Minibinder substitutions against Hda

A tryptophan on a helix, neighboured by loops rich in small and aliphatic residues, was the most distinctive feature of the site studied here. The target was Hda, the DnaA regulatory inactivator from Betaproteobacteria, and the binder was a helical miniprotein of 71 residues.

Target sequence: MKQIPLAIGPEPAPRFDNFLPGANAAALQHLRALVLPAAPVYLWGPAGSGKTHLLRALAARIQDEGQGVAWFDAADALPWTLPPGAALACIDRCERLDTDAQHAAFSLFVEAASQGVQMAAAGTLPPVDLPLRDDLRTRLAWGHVFALQPLADPETRAVLRREADRRGILLSDEVMNHLLTRFERDLSHLMRLLDRLDRFALANARPVTVPLLRQMLQEEGAGTSDTAAVATEPPAAQPAHAR

Starting binder: SDELRRAQKAFFQEVFAHVGDPNVAFEALDRFNRESAGMPAEERIAALDRLLEREIEEWDRTHGPRSRRRR

The two are predicted to dock like this:
Amino acid sequence: MKQIPLAIGPEPAPRFDNFLPGANAAALQHLRALVLPAAPVYLWGPAGSGKTHLLRALAARIQDEGQGVAWFDAADALPWTLPPGAALACIDRCERLDTDAQHAAFSLFVEAASQGVQMAAAGTLPPVDLPLRDDLRTRLAWGHVFALQPLADPETRAVLRREADRRGILLSDEVMNHLLTRFERDLSHLMRLLDRLDRFALANARPVTVPLLRQMLQEEGAGTSDTAAVATEPPAAQPAHAR
Amino acid sequence: SDELRRAQKAFFQEVFAHVGDPNVAFEALDRFNRESAGMPAEERIAALDRLLEREIEEWDRTHGPRSRRRR
Repeated sequence: MKQIPLAIGPEPAPRFDNFLPGANAAALQHLRALVLPAAPVYLWGPAGSGKTHLLRALAARIQDEGQGVAWFDAADALPWTLPPGAALACIDRCERLDTDAQHAAFSLFVEAASQGVQMAAAGTLPPVDLPLRDDLRTRLAWGHVFALQPLADPETRAVLRREADRRGILLSDEVMNHLLTRFERDLSHLMRLLDRLDRFALANARPVTVPLLRQMLQEEGAGTSDTAAVATEPPAAQPAHAR
Repeated sequence: SDELRRAQKAFFQEVFAHVGDPNVAFEALDRFNRESAGMPAEERIAALDRLLEREIEEWDRTHGPRSRRRR
């Protein structure tokens, strides 16, 4: 049988149904039940804790309901403009806002309040510790603030085992340990690797093993396995349609 | 739920326009959403209309009619 190269497609869109709650059930429940407009929400925690996943999941829910979402990131060019008819405005990576972006973020909070637009934001630090102007910190702290925790290692291992079983993948302890020791312990990243590995194993008519994983990474991109292990990139969000 | 969203936005805008402080509207909605969890959307909308009248009335009782309030 001829080998067929696996196409690397986009990862699944972040949604509430594919968020693993862990210690973060309160944040998940709040966002799932949110009826817009409500008090602002701020999510904080380390990389890989699920901040961007939850914001993207909220955005996806609102978009499925036919409403507009505006997405802002610290790296986005100014000016920040709230589109007409937006129901939700999100600000990601609040700890990275420079002086001009802090002014834009504060103005966005004021404009959103005047128009009844929901605010949701994320950062790595609690509001009191953010390196931001006082009035913006006050806005971020005023509503509902959730501290997010990454999954503990036993939870991550259990989830990987369960997902492998669901997909019919015979995932040995050797492969499991390799995934958990060589790659960022970001669950979304690990799920993407599992999907790619399953497709590669099928295409090659071979069982899932560490040598197969190495072959997959070598064929799909030289050196990327070591780079992926040291990268702390959060789960990729689907392209936002809002500015 | 689209009808509920519009009703909540209208509630927010009416209270904000009357009071001039969005936090009053947000606090009222937050309390309302906690108390009305589990109601069908139509019942929540009707309850929200009654809440609007009550919020405006209570504000006027403690702060005076809107015509005397500075914006």

Nothing was measured: all structures were predicted, and each outcome came from comparing the computed scores of their interfaces. Each trial made one substitution in the incumbent, the best binder up to that point.

Trial 1. F16S, in the binder's first helix, scored below the starting design. An aromatic ring gave way to a small hydroxyl side chain, which may have removed useful hydrophobic surface. Neither version was placed reliably on Hda, however, so no particular contact could be blamed.

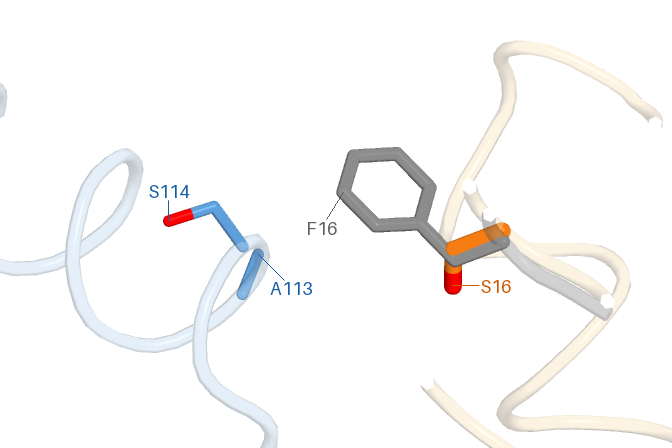
F16S near target A113 and S114, with the old side chain in gray, the new one in orange and target residues in blue. Only one of the repeated predictions is pictured each time, with dashes for its possible hydrogen bonds; the text counts only contacts that most of the models share.

Trial 2. E27G, in the second helix, scored about level with the starting design and was not kept. The binding mode was uncertain before and after. Shedding the negative charge brought no net benefit when the replacement was flexible glycine.

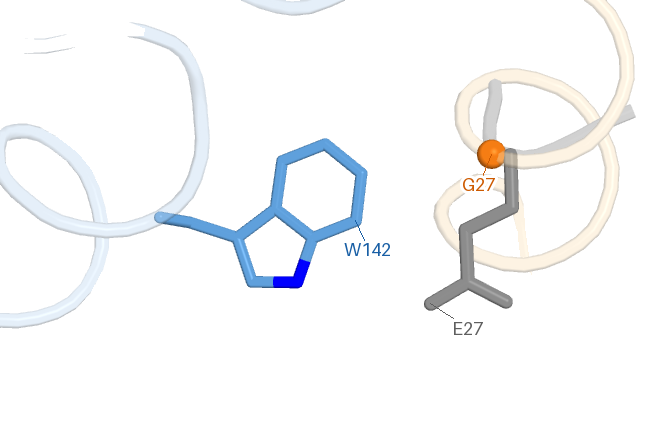
E27G shown with target W142.

Trial 3. K9Y scored below the incumbent. It exchanged a flexible, positively charged side chain on the first helix for a bulky neutral ring. With no trustworthy placement for either design, contacts offered no explanation.

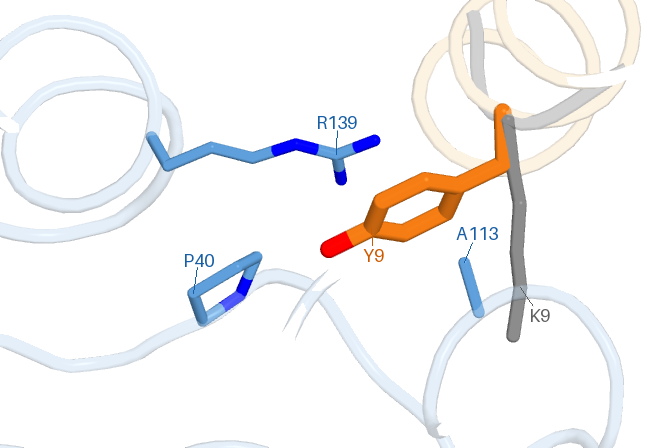
K9Y with target P40, A113 and R139, the old binder laid onto the new pose.

Trial 4. With N23V, the binder also scored below the incumbent, and its position on Hda remained unresolved. Valine lacks asparagine's hydrogen-bonding amide and branches close to the backbone. Either difference might have mattered at this point in the second helix.

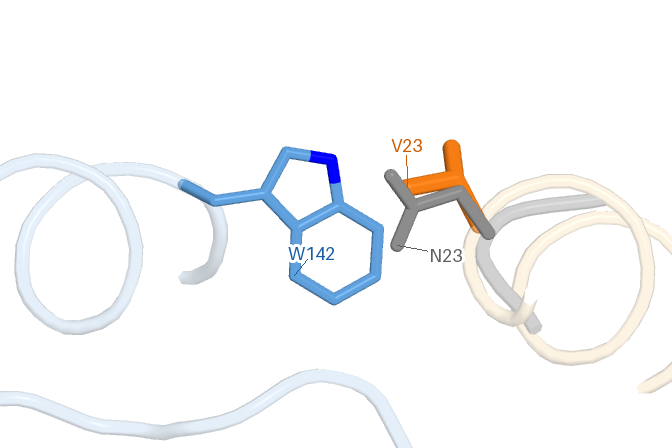
N23V beside target W142.

Trial 5. E27A scored above the starting design and became the incumbent. The binder now took a defined position on Hda, although its A27 made no consistent contact with the target, so the benefit was probably indirect. Glycine had removed the same charge without helping. One reading is that a small neutral residue suited this position provided it also supported the helix, as alanine does and glycine does not.

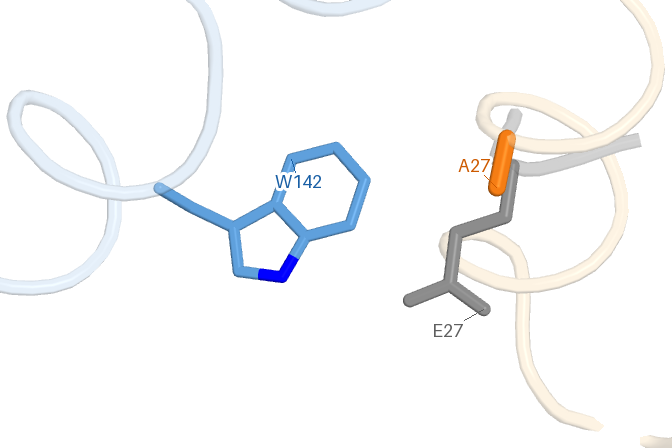
E27A shown with target W142.

Trial 6. R5K scored far below the new incumbent. On the first helix, binder R5 had formed a salt bridge with target E65 and rested against target Q67; with lysine, the binder no longer docked reliably. The positive charge was preserved, which suggested that arginine's reach or its broad, hydrogen-bonding guanidinium group mattered as well.

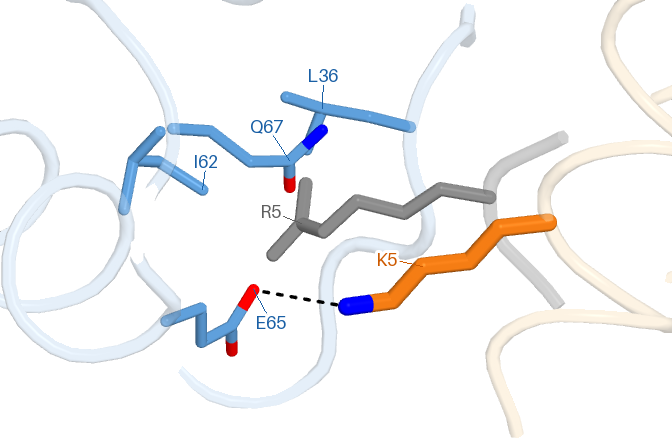
R5K among target L36, I62, E65 and Q67.

Trial 7. F26A produced a design that scored far below the incumbent. The ring of binder F26 had extended from the second helix to meet target A38, A39 and W142, and cutting it back to a methyl group left the complex poorly defined. Alanine was probably too short to span this nonpolar patch between loop and helix.

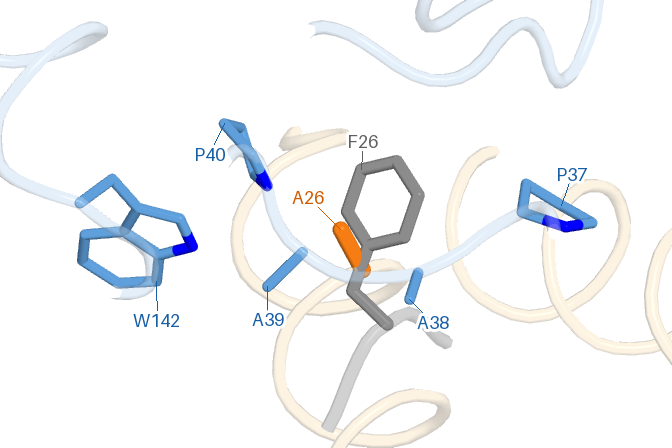
F26A with target P37, A38, A39, P40 and W142.

Trial 8. N33L scored far below the incumbent. Binder N33, on the second helix, had only grazed target V35, yet the leucine variant had no dependable placement. So light a contact did not explain the size of the drop, though a compact polar amide may have suited the edge of the target loop better than a hydrocarbon.

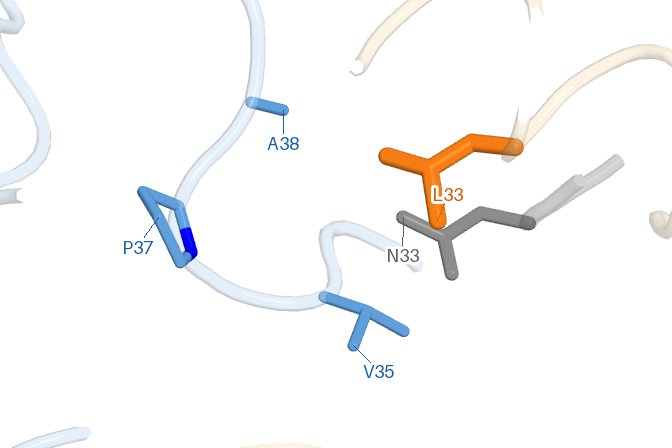
N33L beside target V35, P37 and A38.

Trial 9. R5L left the binder scoring far below the incumbent. Leucine could not reproduce the salt bridge to target E65, and the predicted arrangement became uncertain. Together with the lysine result, this implied that neither charge nor an aliphatic side chain alone could stand in for arginine next to target E65 and Q67.

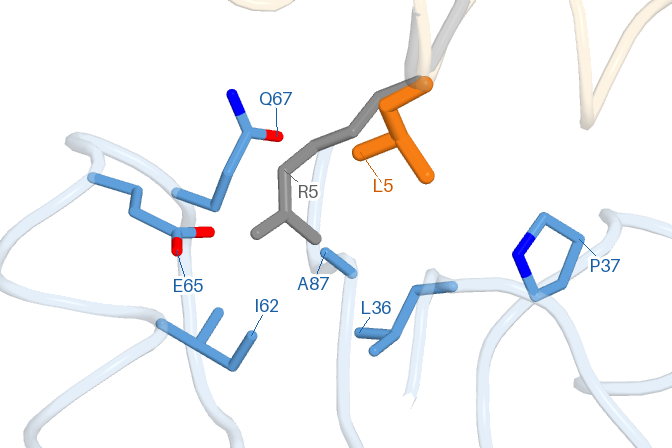
R5L laid onto the earlier design's pose, with target L36, P37, I62, E65, Q67 and A87.

Trial 10. K9R scored below the incumbent. Binder K9 had donated a hydrogen bond to the backbone of target Q115, whereas the arginine variant found no settled position. Since tyrosine had also fared worse, albeit in the starting design, lysine's slim chain and small tip may have fitted this loop better than a broad planar group.

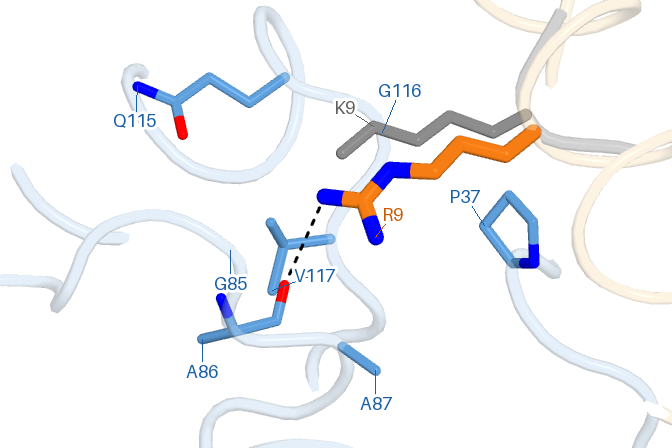
K9R with target P37, G85, A86, A87, Q115, G116 and V117.

Trial 11. The L29E variant scored far below the incumbent. Binder L29 had made only glancing contact with target P37, and with glutamate the docking was ambiguous. A carboxylate beside a nonpolar proline ring may have been costly, or the leucine may have supported the binder's own helix packing; the contacts did not settle which.

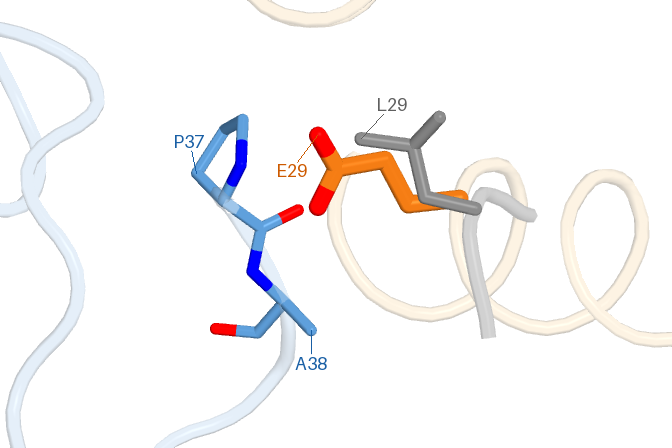
L29E laid onto the earlier design's pose, near target P37 and A38.

Trial 12. F26L scored above the incumbent and was carried forward with E27A. Leucine kept the contacts with target A38 and W142, gave up A39, and reached P37 and A113. Elsewhere, binder F12 shifted from target A113 to Q115, binder P22 gained target S114, and binder L29 settled against target P37. Given the alanine result, this position seemed to need hydrophobic bulk, with leucine perhaps letting the helices seat more closely than a rigid ring did.

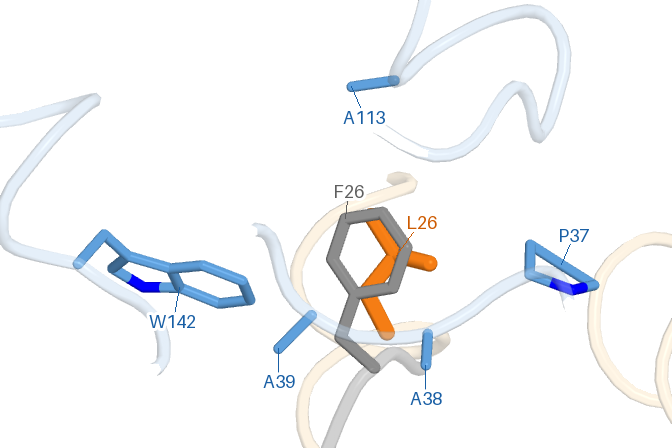
F26L among target P37, A38, A39, A113 and W142.

Trial 13. D30M scored far below the incumbent. Binder D30, on the second helix, had lain against target A39 and H144 and formed a hydrogen bond with the histidine. The methionine variant could not be placed with confidence, plausibly because a longer, largely nonpolar side chain could not replace that polar link.

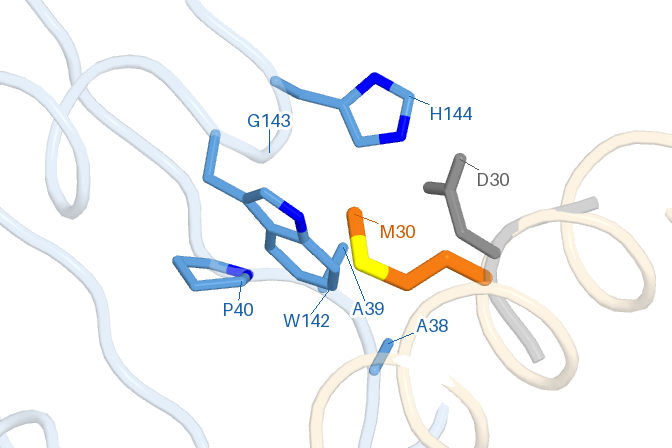
D30M laid onto the earlier design's pose, with target A38, A39, P40, W142, G143 and H144.

Trial 14. With P22D, the design scored far below the incumbent. Binder P22 had nestled against target A113 and S114, and aspartate left no clear binding mode. Proline probably offered a compact nonpolar surface while stiffening the start of the second helix, whereas aspartate would bring a charge up to an uncharged patch.

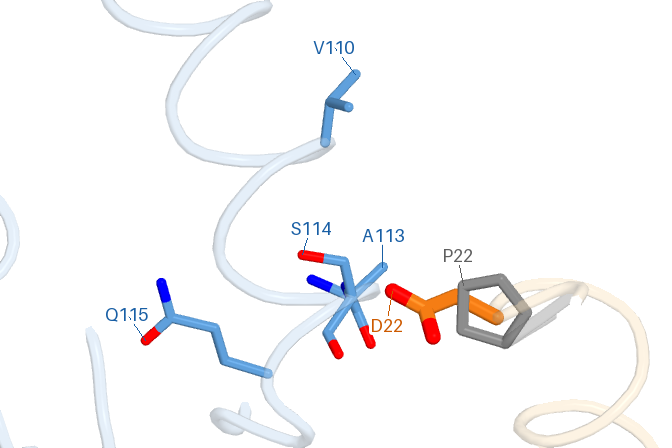
P22D laid onto the earlier design's pose, with target V110, A113, S114 and Q115.

Trial 15. Q8R scored far above the incumbent and joined E27A/F26L. On the first helix, binder Q8 had touched target V35 and hydrogen-bonded to its backbone. Arginine kept both interactions and added hydrogen bonds to the backbone of target L36 and P37. Loops often expose carbonyl oxygens, and a long side chain with several donors can engage a run of them, which likely explained the gain. Binder D30 also acquired a contact with target A38 and a hydrogen bond to the backbone of A39. Binder F12 traded target P37 for S114, and binder L4 lost touch with target V35.

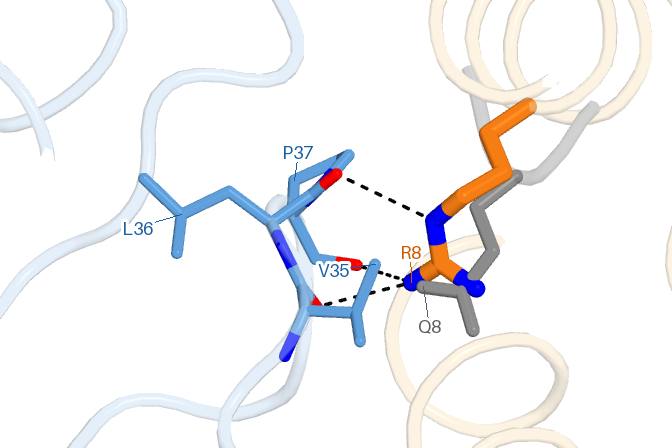
Q8R beside target V35, L36 and P37.

Trial 16. L26F, which restored the original residue, scored far below the incumbent. Binder L26 had been touching target P37, A38 and A113, while the ring met target A38, A39, P40 and W142. Binder F12 moved from target S114 and Q115 back to A113, and binder P22 lost target S114. This largely reversed the shifts of trial 12 and suggested that position 26 governed how both helices sat on Hda.

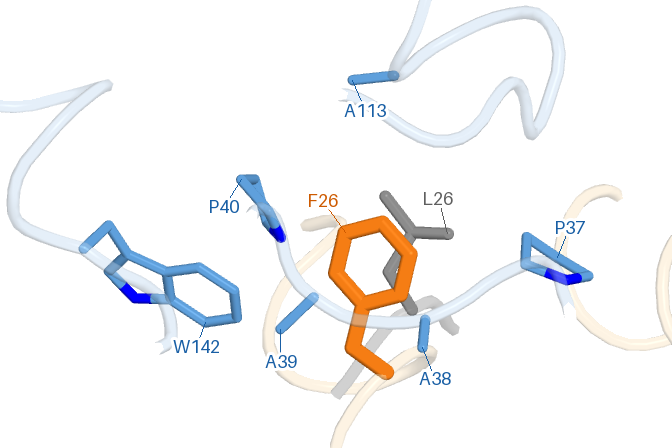
L26F with target P37, A38, A39, P40, A113 and W142.

The best design overall was Q8R/F26L/E27A. It scored far above the starting design, and its interface was predicted with confidence.

Final binder: SDELRRARKAFFQEVFAHVGDPNVALAALDRFNRESAGMPAEERIAALDRLLEREIEEWDRTHGPRSRRRR

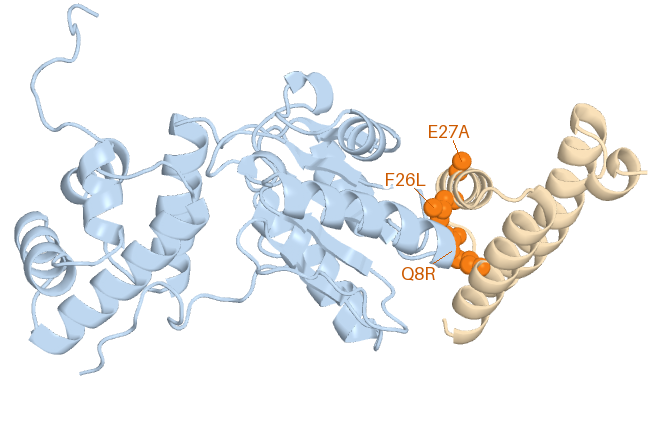
The final complex, with Hda in pale blue, the binder in pale orange and the Q8R/F26L/E27A side chains as orange spheres.

On the binder's first helix, the predictions favored long hydrogen-bond donors: R8 for the backbone of target V35 to P37, K9 for the backbone of target Q115, and R5, which paired with target E65 earlier and hydrogen-bonded to target Q67 in the final model. Binder F12 and F16 supplied aromatic surface around target S114, although position 12 was never varied.

On the second helix, they favored nonpolar residues of modest size: P22 against target A113 and S114, L26 across target P37, A38 and A113, L29 on target P37, and A27, which finally lay against target W142 alongside binder N23. Short polar side chains completed the modelled interface, with binder D30 bonding to target H144 and the A39 backbone, and binder N33 to the backbone of target V35. The predictions disfavored alanine or an aromatic ring at binder position 26, acidic residues at 22 and 29, hydrophobic replacements at 5, 23, 30 and 33, serine at 16, tyrosine at 9, and even the conservative exchange of lysine and arginine at 5 and 9.